# Tuning a minibinder against adenine phosphoribosyltransferase

The target is adenine phosphoribosyltransferase from Thermoanaerobacter pseudethanolicus: MTLEEIKMMIREIPDFPKKGIKFKDITPVLKDAKAFNYSIEMLAKALEGRKFDLIAAPEARGFLFGAPLAYRLGVGFVPVRKPGKLPAETLSYEYELEYGTDSLEIHKDAVLEGQRVVIVDDLLATGGTIYASAKLVESLGGIVDSIIFLTELTFLDGRKKLDGYDIISLIKF

The starting binder has 67 residues: RPLSAAEFRRRLAALVDEVVERVANAHGLDPDDFEVYAFASLDADGNPTAVIGIKHGDRAWDFDVPV

Co-folded model of the target and the binder:
């Protein structure tokens, strides 16, 4: 299996849900056991040779790849969630949206000073959620080793938002 | 609860309309000039989600929404 075959499995429907919209759907990759396994293996391969302690991933969708990847690599997994979702004391990061604010939380004990963390998500769009996740890791004294994505929407230029971090994406659109 | 394909399409279309209107109004822009993109996936509970991306010139916005 190849990354090009995974890219072709991502469902693309023009003019969906409405005329003029460019629609993509990753769920066929999640459903197919070989494709999902291969995606995790290729994420792991892209991190080969790196030394790090933890995988972090934001909700809602980063968990689908981050937890299996952490298992595959034999490292711990740390969730980043919306406010009120984590069951213990948290650190919050508030960030501006184009018409308001949003925030993310991480457990205060999620990352020890000097630990290296890889942040994982399924898609790089504009990079806002991942930027917030990186800031949370750093606020706990962690080091963001790299940020890795299965897919990237290059026309949204999320790499500029994440300038200064080592960004890896496997499938570019 | 699983959505039918028709209900998924209808809900996503309504969400696109909402975020396009919010961006257009917040920035004083013409929504006819937007490039709009949707990327569907599942959340950790298996519920459908989407990222709605909007581009206008050098500016871009995205919205991660439950469907």
């Amino acid at each position: 299996m190849t990354l090009e075959e995974i890219k072709m499995m991502i469902r693309e429907i023009p003019d969906f849900p409405k005329k003029g919209i460019k629609f993509k759907d990753i769920t066929p990759v999640l459903k197919d056991a070989k494709a999902f396994n291969y995606s995790i293996e290729m994420l792991a391969k892209a991190l080969e040779g790196r030394k790090f302690d933890l995988i972090a991933a934001p909700e809602a969708r980063g968990f689908l790849f981050g937890a299996p990847l952490a298992y595959r690599l034999g490292v711990g997994f740390v969730p980043v969630r919306k406010p009120g979702k984590l069951p213990a004391e948290t650190l919050s990061y508030e960030y501006e949206l184009e018409y308001g604010t949003d925030s993310l939380e991480i457990h205060k004990d999620a990352v020890l000073e000097g630990q290296r963390v890889v942040i994982v998500d399924d898609l790089l769009a504009t990079g806002g959620t991942i930027y917030a996740s990186a800031k949370l890791v750093e606020s706990l004294g962690g080091i963001v080793d790299s940020i890795i994505f299965l897919t990237e929407l290059t026309f949204l230029d999320g790499r500029k938002k994440l300038d200064g971090y080592d960004i890896i994406s496997l499938i570019k659109f | 609860r699983p959505l039918s394909a028709a209900e998924f399409r209808r809900r996503l279309a309504a969400l696109v309309d909402e975020v396009v209107e919010r961006v257009a109004n917040a920035h004083g822009l013409d929504p006819d000039d937007f490039e709009v993109y949707a990327f569907a996936s599942l959340d950790a509970d298996g519920n459908p989600t989407a990222v709605i991306g909007i581009k206008h010139g050098d500016r871009a916005w995205d919205f991660d929404v439950p469907v």

The binder's first strand pairs, backbone to backbone, with target residues Lys22 to Ile26. Its helix covers a largely nonpolar target patch of Phe16, Pro17, Ile21 and Phe23, and reaches the target loop carrying Glu98 and Tyr99. Its second and third strands meet target Arg61, Leu123, Thr126, Phe155 and Leu156.

All structures and effects on binding described here are computed predictions, not laboratory measurements. Each design mutates the parent, meaning the best binder so far, and is compared with it.

## The first strand and its neighbours

The first design combines Val36Ile and Lys55Ile. Binder Val36, on the first strand, touches target Ile21 and shares a backbone hydrogen bond with Lys22. Binder Lys55, on the second, lies against target Phe155 and hydrogen-bonds to its backbone. The design is predicted to bind about as well as the parent, which stays. Ile36 keeps the same contacts, while Ile55 loses the hydrogen bond and reaches target Leu156, perhaps an even trade.

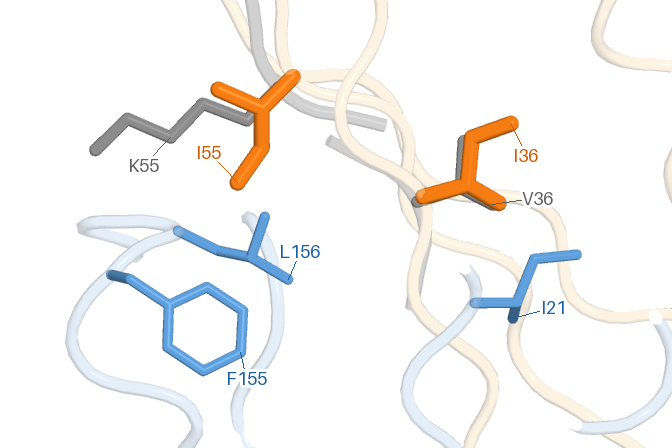
Val36Ile and Lys55Ile, with old side chains gray, new ones orange, and target Ile21, Phe155 and Leu156 blue. The close-ups each come from a single predicted structure, whose polar contacts are dashed; the discussion ignores those that don't recur across predictions.

Ala44Val alters the loop after the first strand, where alanine touches target Phe63 and makes a backbone hydrogen bond with target Ala60. The predicted outcome against the parent is a loss, so alanine stays. Valine reaches target Leu64, but the hydrogen bond disappears, as does binder Leu42's contact with target Leu30. A branched side chain may keep this loop from seating closely.

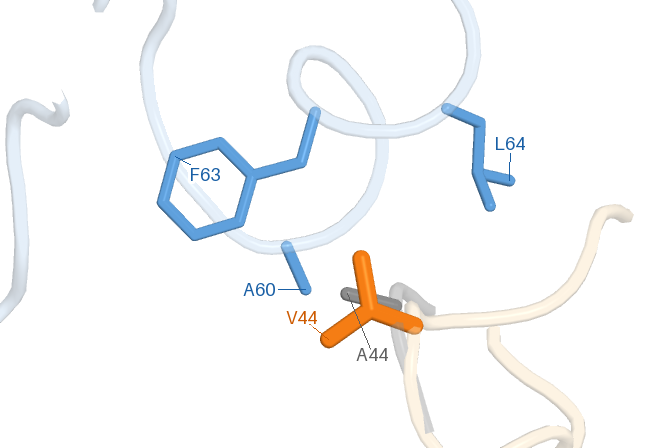
Ala44Val beside target Ala60, Phe63 and Leu64.

Tyr37Val replaces a first-strand ring that rests on target Lys22 and Phe155. Predicted affinity increases slightly, and this design becomes the parent. Valine keeps both contacts and adds target Lys24 and Leu153, although binder Arg9 loses a hydrogen bond to target Asp15. A side chain smaller than tyrosine may fit more easily beside the target's strand.

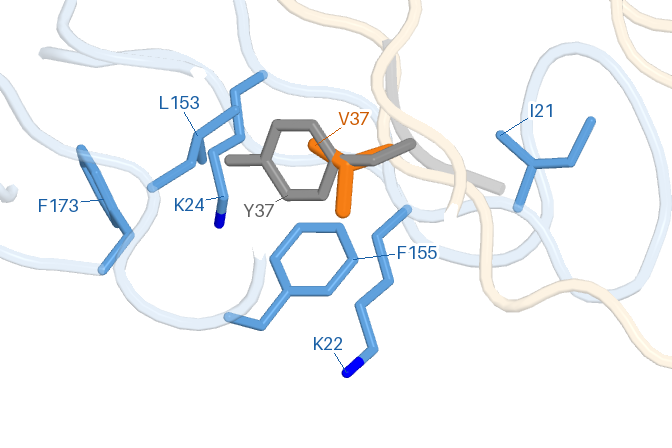
Tyr37Val among target Lys22, Lys24, Leu153 and Phe155.

Glu35Gln and Val37Glu come next. Both first-strand positions touch target Phe155, and Val37 also meets target Lys22, Lys24 and Leu153. Together the mutations are predicted to disfavor binding, and the parent stays. Gln35 keeps its contact. Glu37 leaves target Leu153 and forms a salt bridge with Lys24, while binder Val36 loses its backbone bond to target Lys22. A new charge pair evidently guarantees nothing, though neither mutation can be blamed alone.

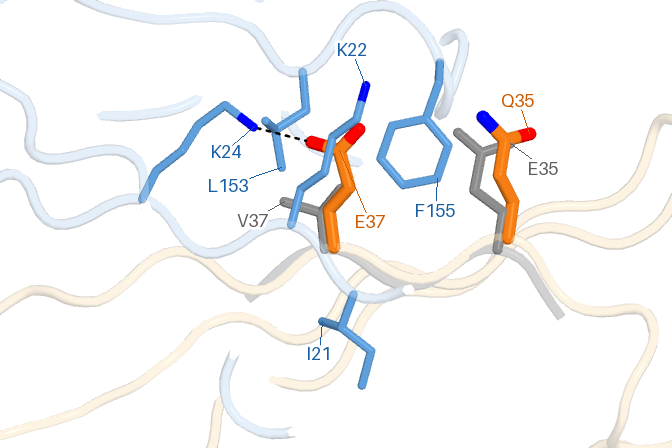
Glu35Gln and Val37Glu near target Lys22, Lys24, Leu153 and Phe155.

Val37Glu is now paired with Ala38Val. Val37 has the contacts just described, and Ala38 contributes only backbone bonds to target Lys22 and Lys24. This design is a slightly stronger predicted binder, and both mutations are carried forward. Glu37 again pairs with target Lys24, while Val38 keeps the backbone bonds and gains contact with target Phe23. Valine suits strands and may help here, but this design also differs from the previous one at position 35, so the cause is not isolated.

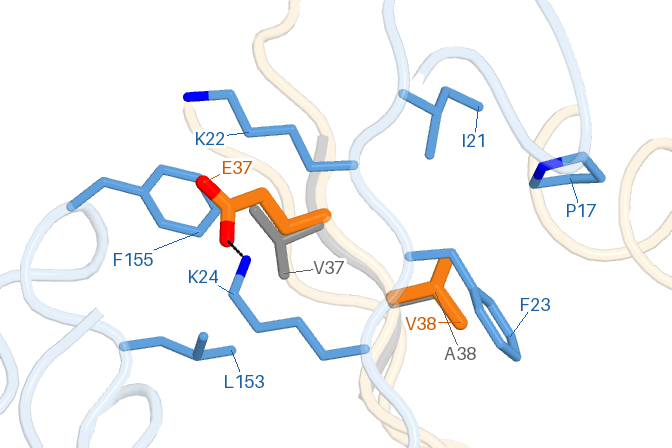
Val37Glu and Ala38Val along target Lys22, Phe23 and Lys24.

## The edges at target Glu98 and Phe155

Trp61Tyr changes a third-strand residue that only grazes target Thr126 and Leu156. The computed outcome is a wash, so the parent is kept. Tyrosine meets target Glu98, binder Val23 engages target Tyr99, and binder Lys55 forms a salt bridge with target Asp157. These added contacts do not explain the lack of change.

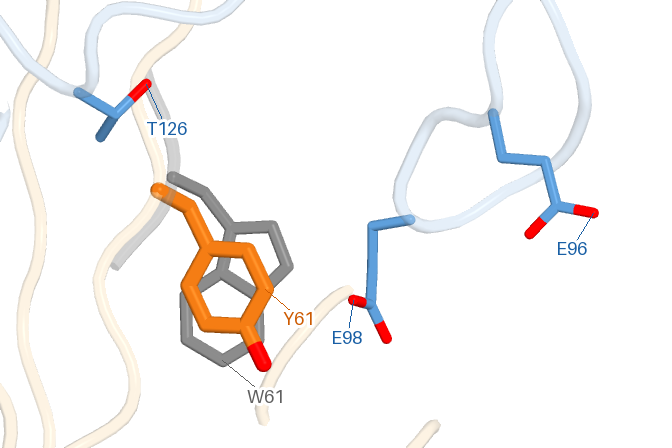
Trp61Tyr with target Glu96, Glu98 and Thr126.

His27Gln replaces a helix residue that has no consistent target contact in this parent. Predicted affinity is maintained, and the mutation is not adopted. Glutamine hydrogen-bonds to target Glu98, while binder Glu35 loses touch with target Phe155. The new bond may do little more than replace one to water.

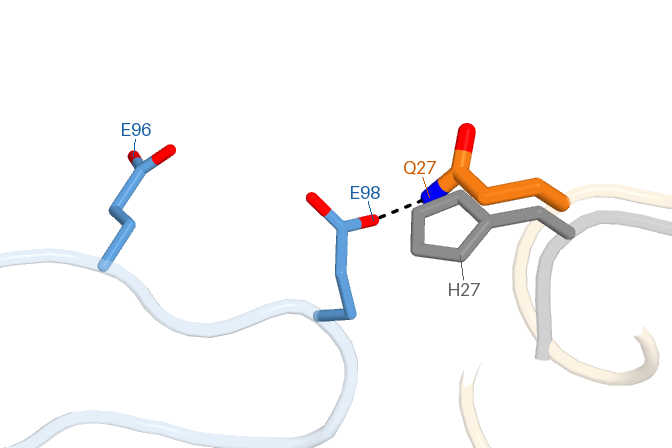
His27Gln near target Glu96 and Glu98.

Glu35Ile removes a first-strand charge lying against target Phe155. Its modelled influence on binding is neutral, and glutamate stays. Isoleucine touches the same ring, suggesting that this contact gains little from a more hydrophobic partner.

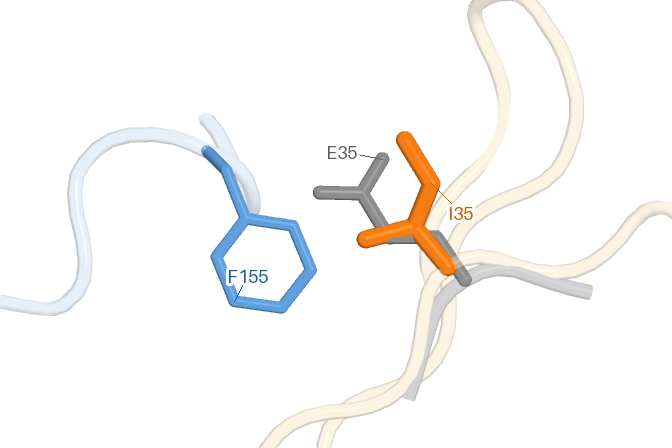
Glu35Ile beside target Phe155.

## The sheet and the surface around target Arg61

Arg9Met and Ser41Gln are made together. Arg9, in the helix, lies on target Phe16 and Pro17. Ser41, on the first strand, only brushes target Ile26, Thr27, Leu30, Arg61 and Asp122. The design is a far weaker predicted binder and is dropped. Met9 keeps its packing, and Gln41 hydrogen-bonds to target Arg61 and Asp122. However, binder Leu42 and Ala44 lose target Leu30 and Phe63, respectively. Glutamine may wedge the strand's end away, though removing the arginine could also matter.

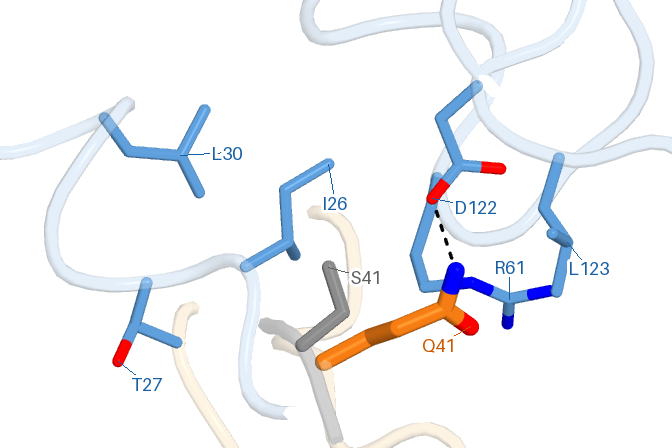
Ser41Gln among target Ile26, Arg61 and Asp122.

Val38Ala and Leu42Val shorten two first-strand side chains, the former touching target Phe23 and the latter target Thr27 and Leu30. The predicted result is neither gain nor loss, and the parent stays. Ala38 gives up the ring contact but retains its backbone bonds, and Val42 hardly reaches the target. Backbone pairing may matter more here than either side chain, which cautions against crediting Val38 alone for the earlier gain.

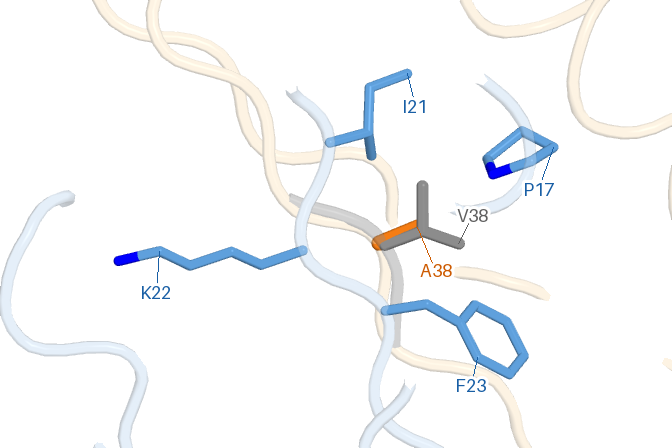
Val38Ala near target Pro17, Ile21, Lys22 and Phe23.

Val36Tyr and Asp43Trp put aromatic rings toward opposite ends of the first strand, where valine touches target Ile21 and aspartate touches target Ala60. Predicted affinity decreases sharply, and neither is kept. Tyr36 retains its neighbour, and Trp43 adds target Arg61 and Leu64. Between them, binder Phe39 and Ala40 lose their packing with target Ile26 and Asp25. One or both rings may disturb the fit of the whole strand.

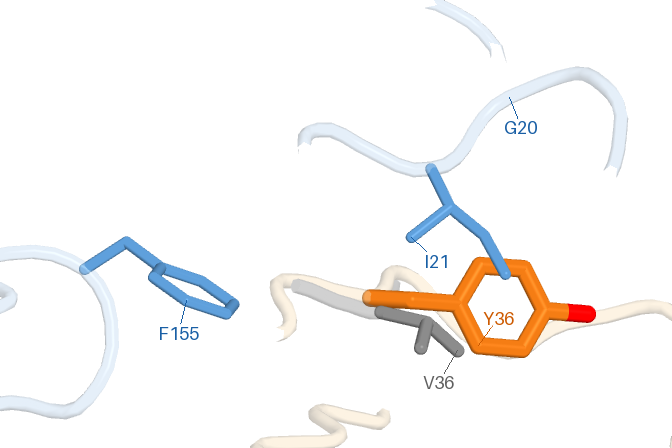
Val36Tyr with target Gly20, Ile21 and Phe155.

Phe39Gln comes with Asp62Thr. Phe39, midway along the first strand, nestles among target Lys24, Ile26, Leu123 and Thr151. Asp62, on the third, touches target Ala125 and hydrogen-bonds to both the side chain and backbone of Thr126. The pair is predicted to disfavor binding and is set aside. Gln39 keeps most of its neighbours and hydrogen-bonds to target Thr151, while Thr62 loses the bond to the target backbone. The cost could come from that loss, from placing an amide in largely nonpolar surroundings, or from both.

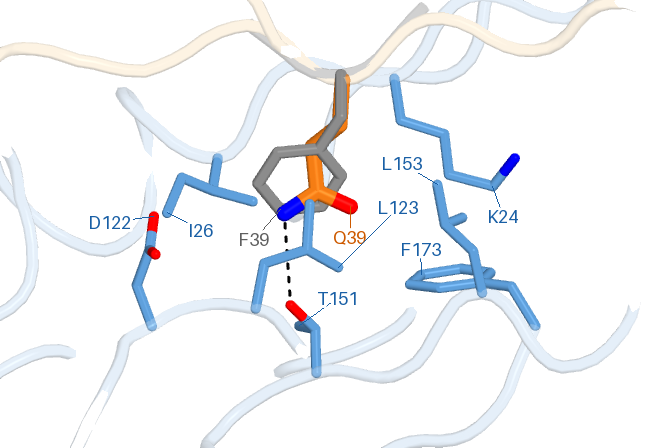
Phe39Gln among target Lys24, Ile26, Leu123 and Thr151.

## The target's Tyr99 loop and the flanks of the sheet

Arg22His is combined with Leu42Val. Arg22, in the helix, lies against target Tyr99 and hydrogen-bonds to it, while Leu42 touches target Thr27 and Leu30. The design is expected to be about as effective a binder as the parent, which remains. His22 loses the hydrogen bond but contacts target Glu98 and Tyr99, and Val42 again makes only glancing contact. Neither original side chain appears essential.

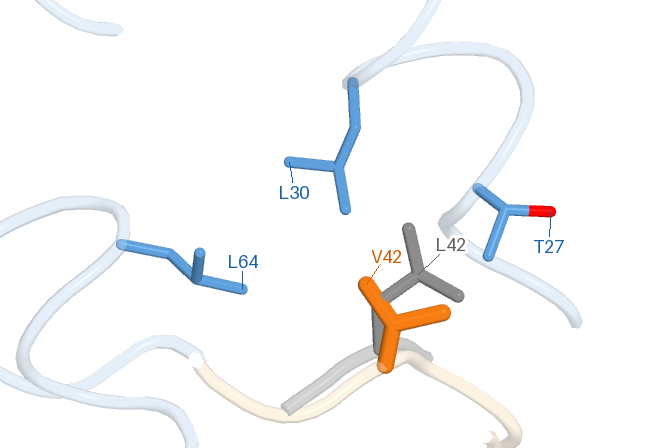
Leu42Val near target Thr27, Leu30 and Leu64.

Val51Asp puts a charge on the second strand, where valine rests against target Leu123. The predicted outcome is a wash, and valine stays. Aspartate keeps that contact and forms a salt bridge with target Arg61. The attraction may only repay the cost of stripping water from a carboxylate beside a leucine.

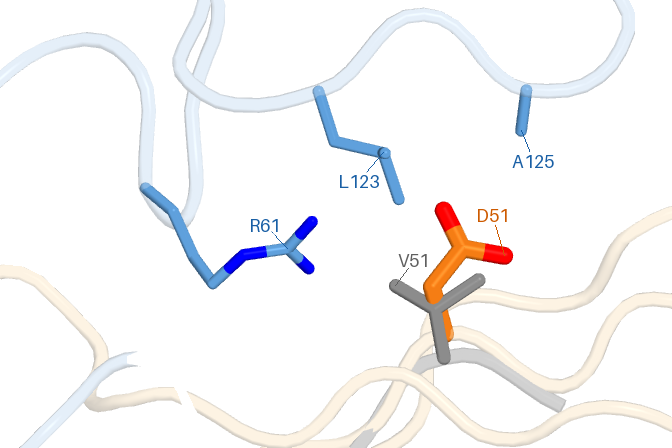
Val51Asp with target Arg61, Leu123 and Ala125.

Leu42Met is paired with Ile54Trp. Leu42 meets target Thr27 and Leu30, while second-strand Ile54 scarcely reaches target Leu156. Modelled affinity holds steady, so the parent is unchanged. Met42 keeps only target Thr27, Trp54 reaches target Tyr99, and binder Ser41 gains a hydrogen bond to target Asp122. The gains and losses may cancel, or each may be small.

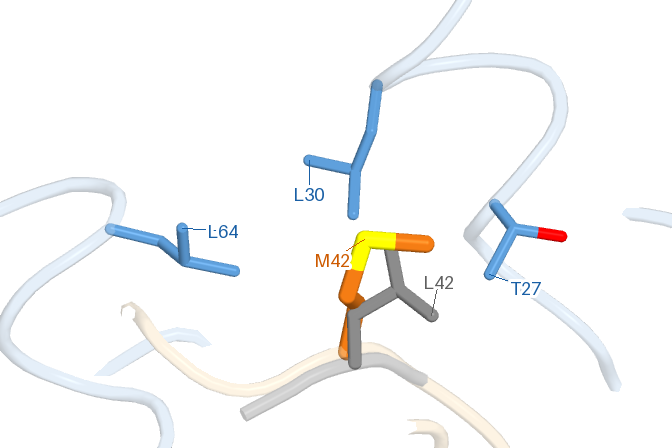
Leu42Met beside target Thr27, Leu30 and Leu64.

Arg22His is now joined by Val36Ile, changing the helix residue bonded to target Tyr99 and the strand residue touching target Ile21. Together they are predicted to favor binding, and both are kept. His22 rests on target Tyr99 without the hydrogen bond. Ile36 retains its packing and makes the backbone bond to target Lys22 that its parent lacks, while binder Val16 gains target Pro17. Better seating of strand and helix is a plausible reason. Each mutation appeared earlier in a neutral pair, so neither earns the credit alone.

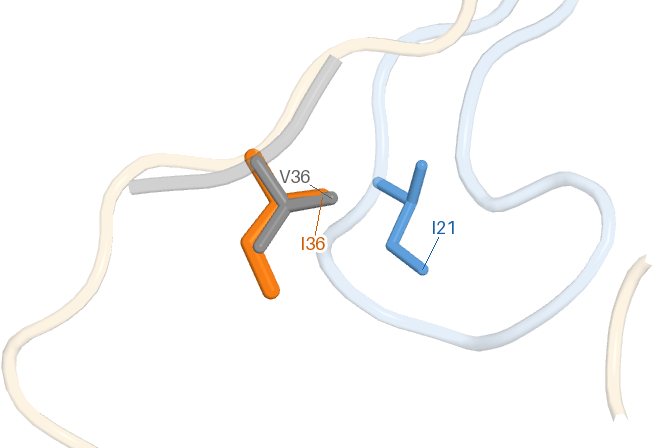
Val36Ile against target Ile21.

## The whole interface

This last design is the best overall and is predicted to bind far better than the start. It carries Arg22His, Val36Ile, Tyr37Glu and Ala38Val.

Its sequence is: RPLSAAEFRRRLAALVDEVVEHVANAHGLDPDDFEIEVFASLDADGNPTAVIGIKHGDRAWDFDVPV

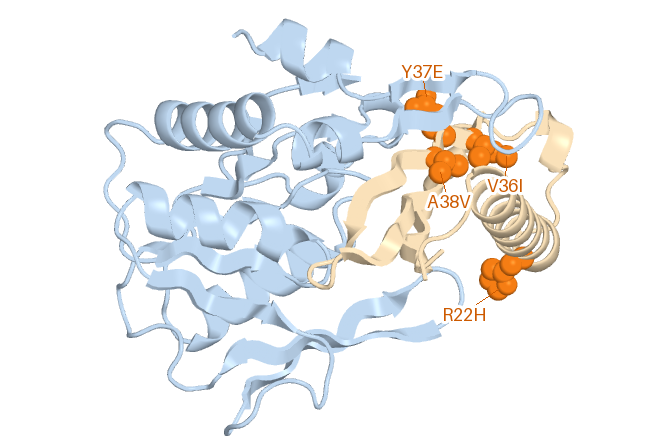
The final complex, with the target pale blue, the binder pale orange, and side chains that differ from the start as orange spheres.

The predictions favor a binder whose positions 36, 38 and 40 pair through the backbone with target Lys22, Lys24 and Ile26. Moderately sized side chains suit this strand: nonpolar Ile36 and Val38 against target Ile21 and Phe23, with Glu37 facing target Lys24, although its benefit depends on the accompanying mutations. The predictions also favor retaining the combination of aromatic Phe39, by target Ile26 and Leu123, and Asp62, which accepts hydrogen bonds from target Thr126.

On the binder's helix, nonpolar Phe8, Leu12 and Val16 cover the patch around target Pro17, and Asp17 pairs with target Lys18, though none of these is tested by mutation. Histidine fits at binder position 22 beside target Tyr99. Binder positions 27, 42, 51 and 61 tolerate the substitutions tried.

The changes to avoid, on these predictions, are a branched residue at binder position 44 and the combinations that add bulk along the first strand: Ser41Gln with Arg9Met, and Val36Tyr with Asp43Trp. Extra polar contacts alone bring little predicted benefit, and the favored designs keep the paired strand closely seated along its length.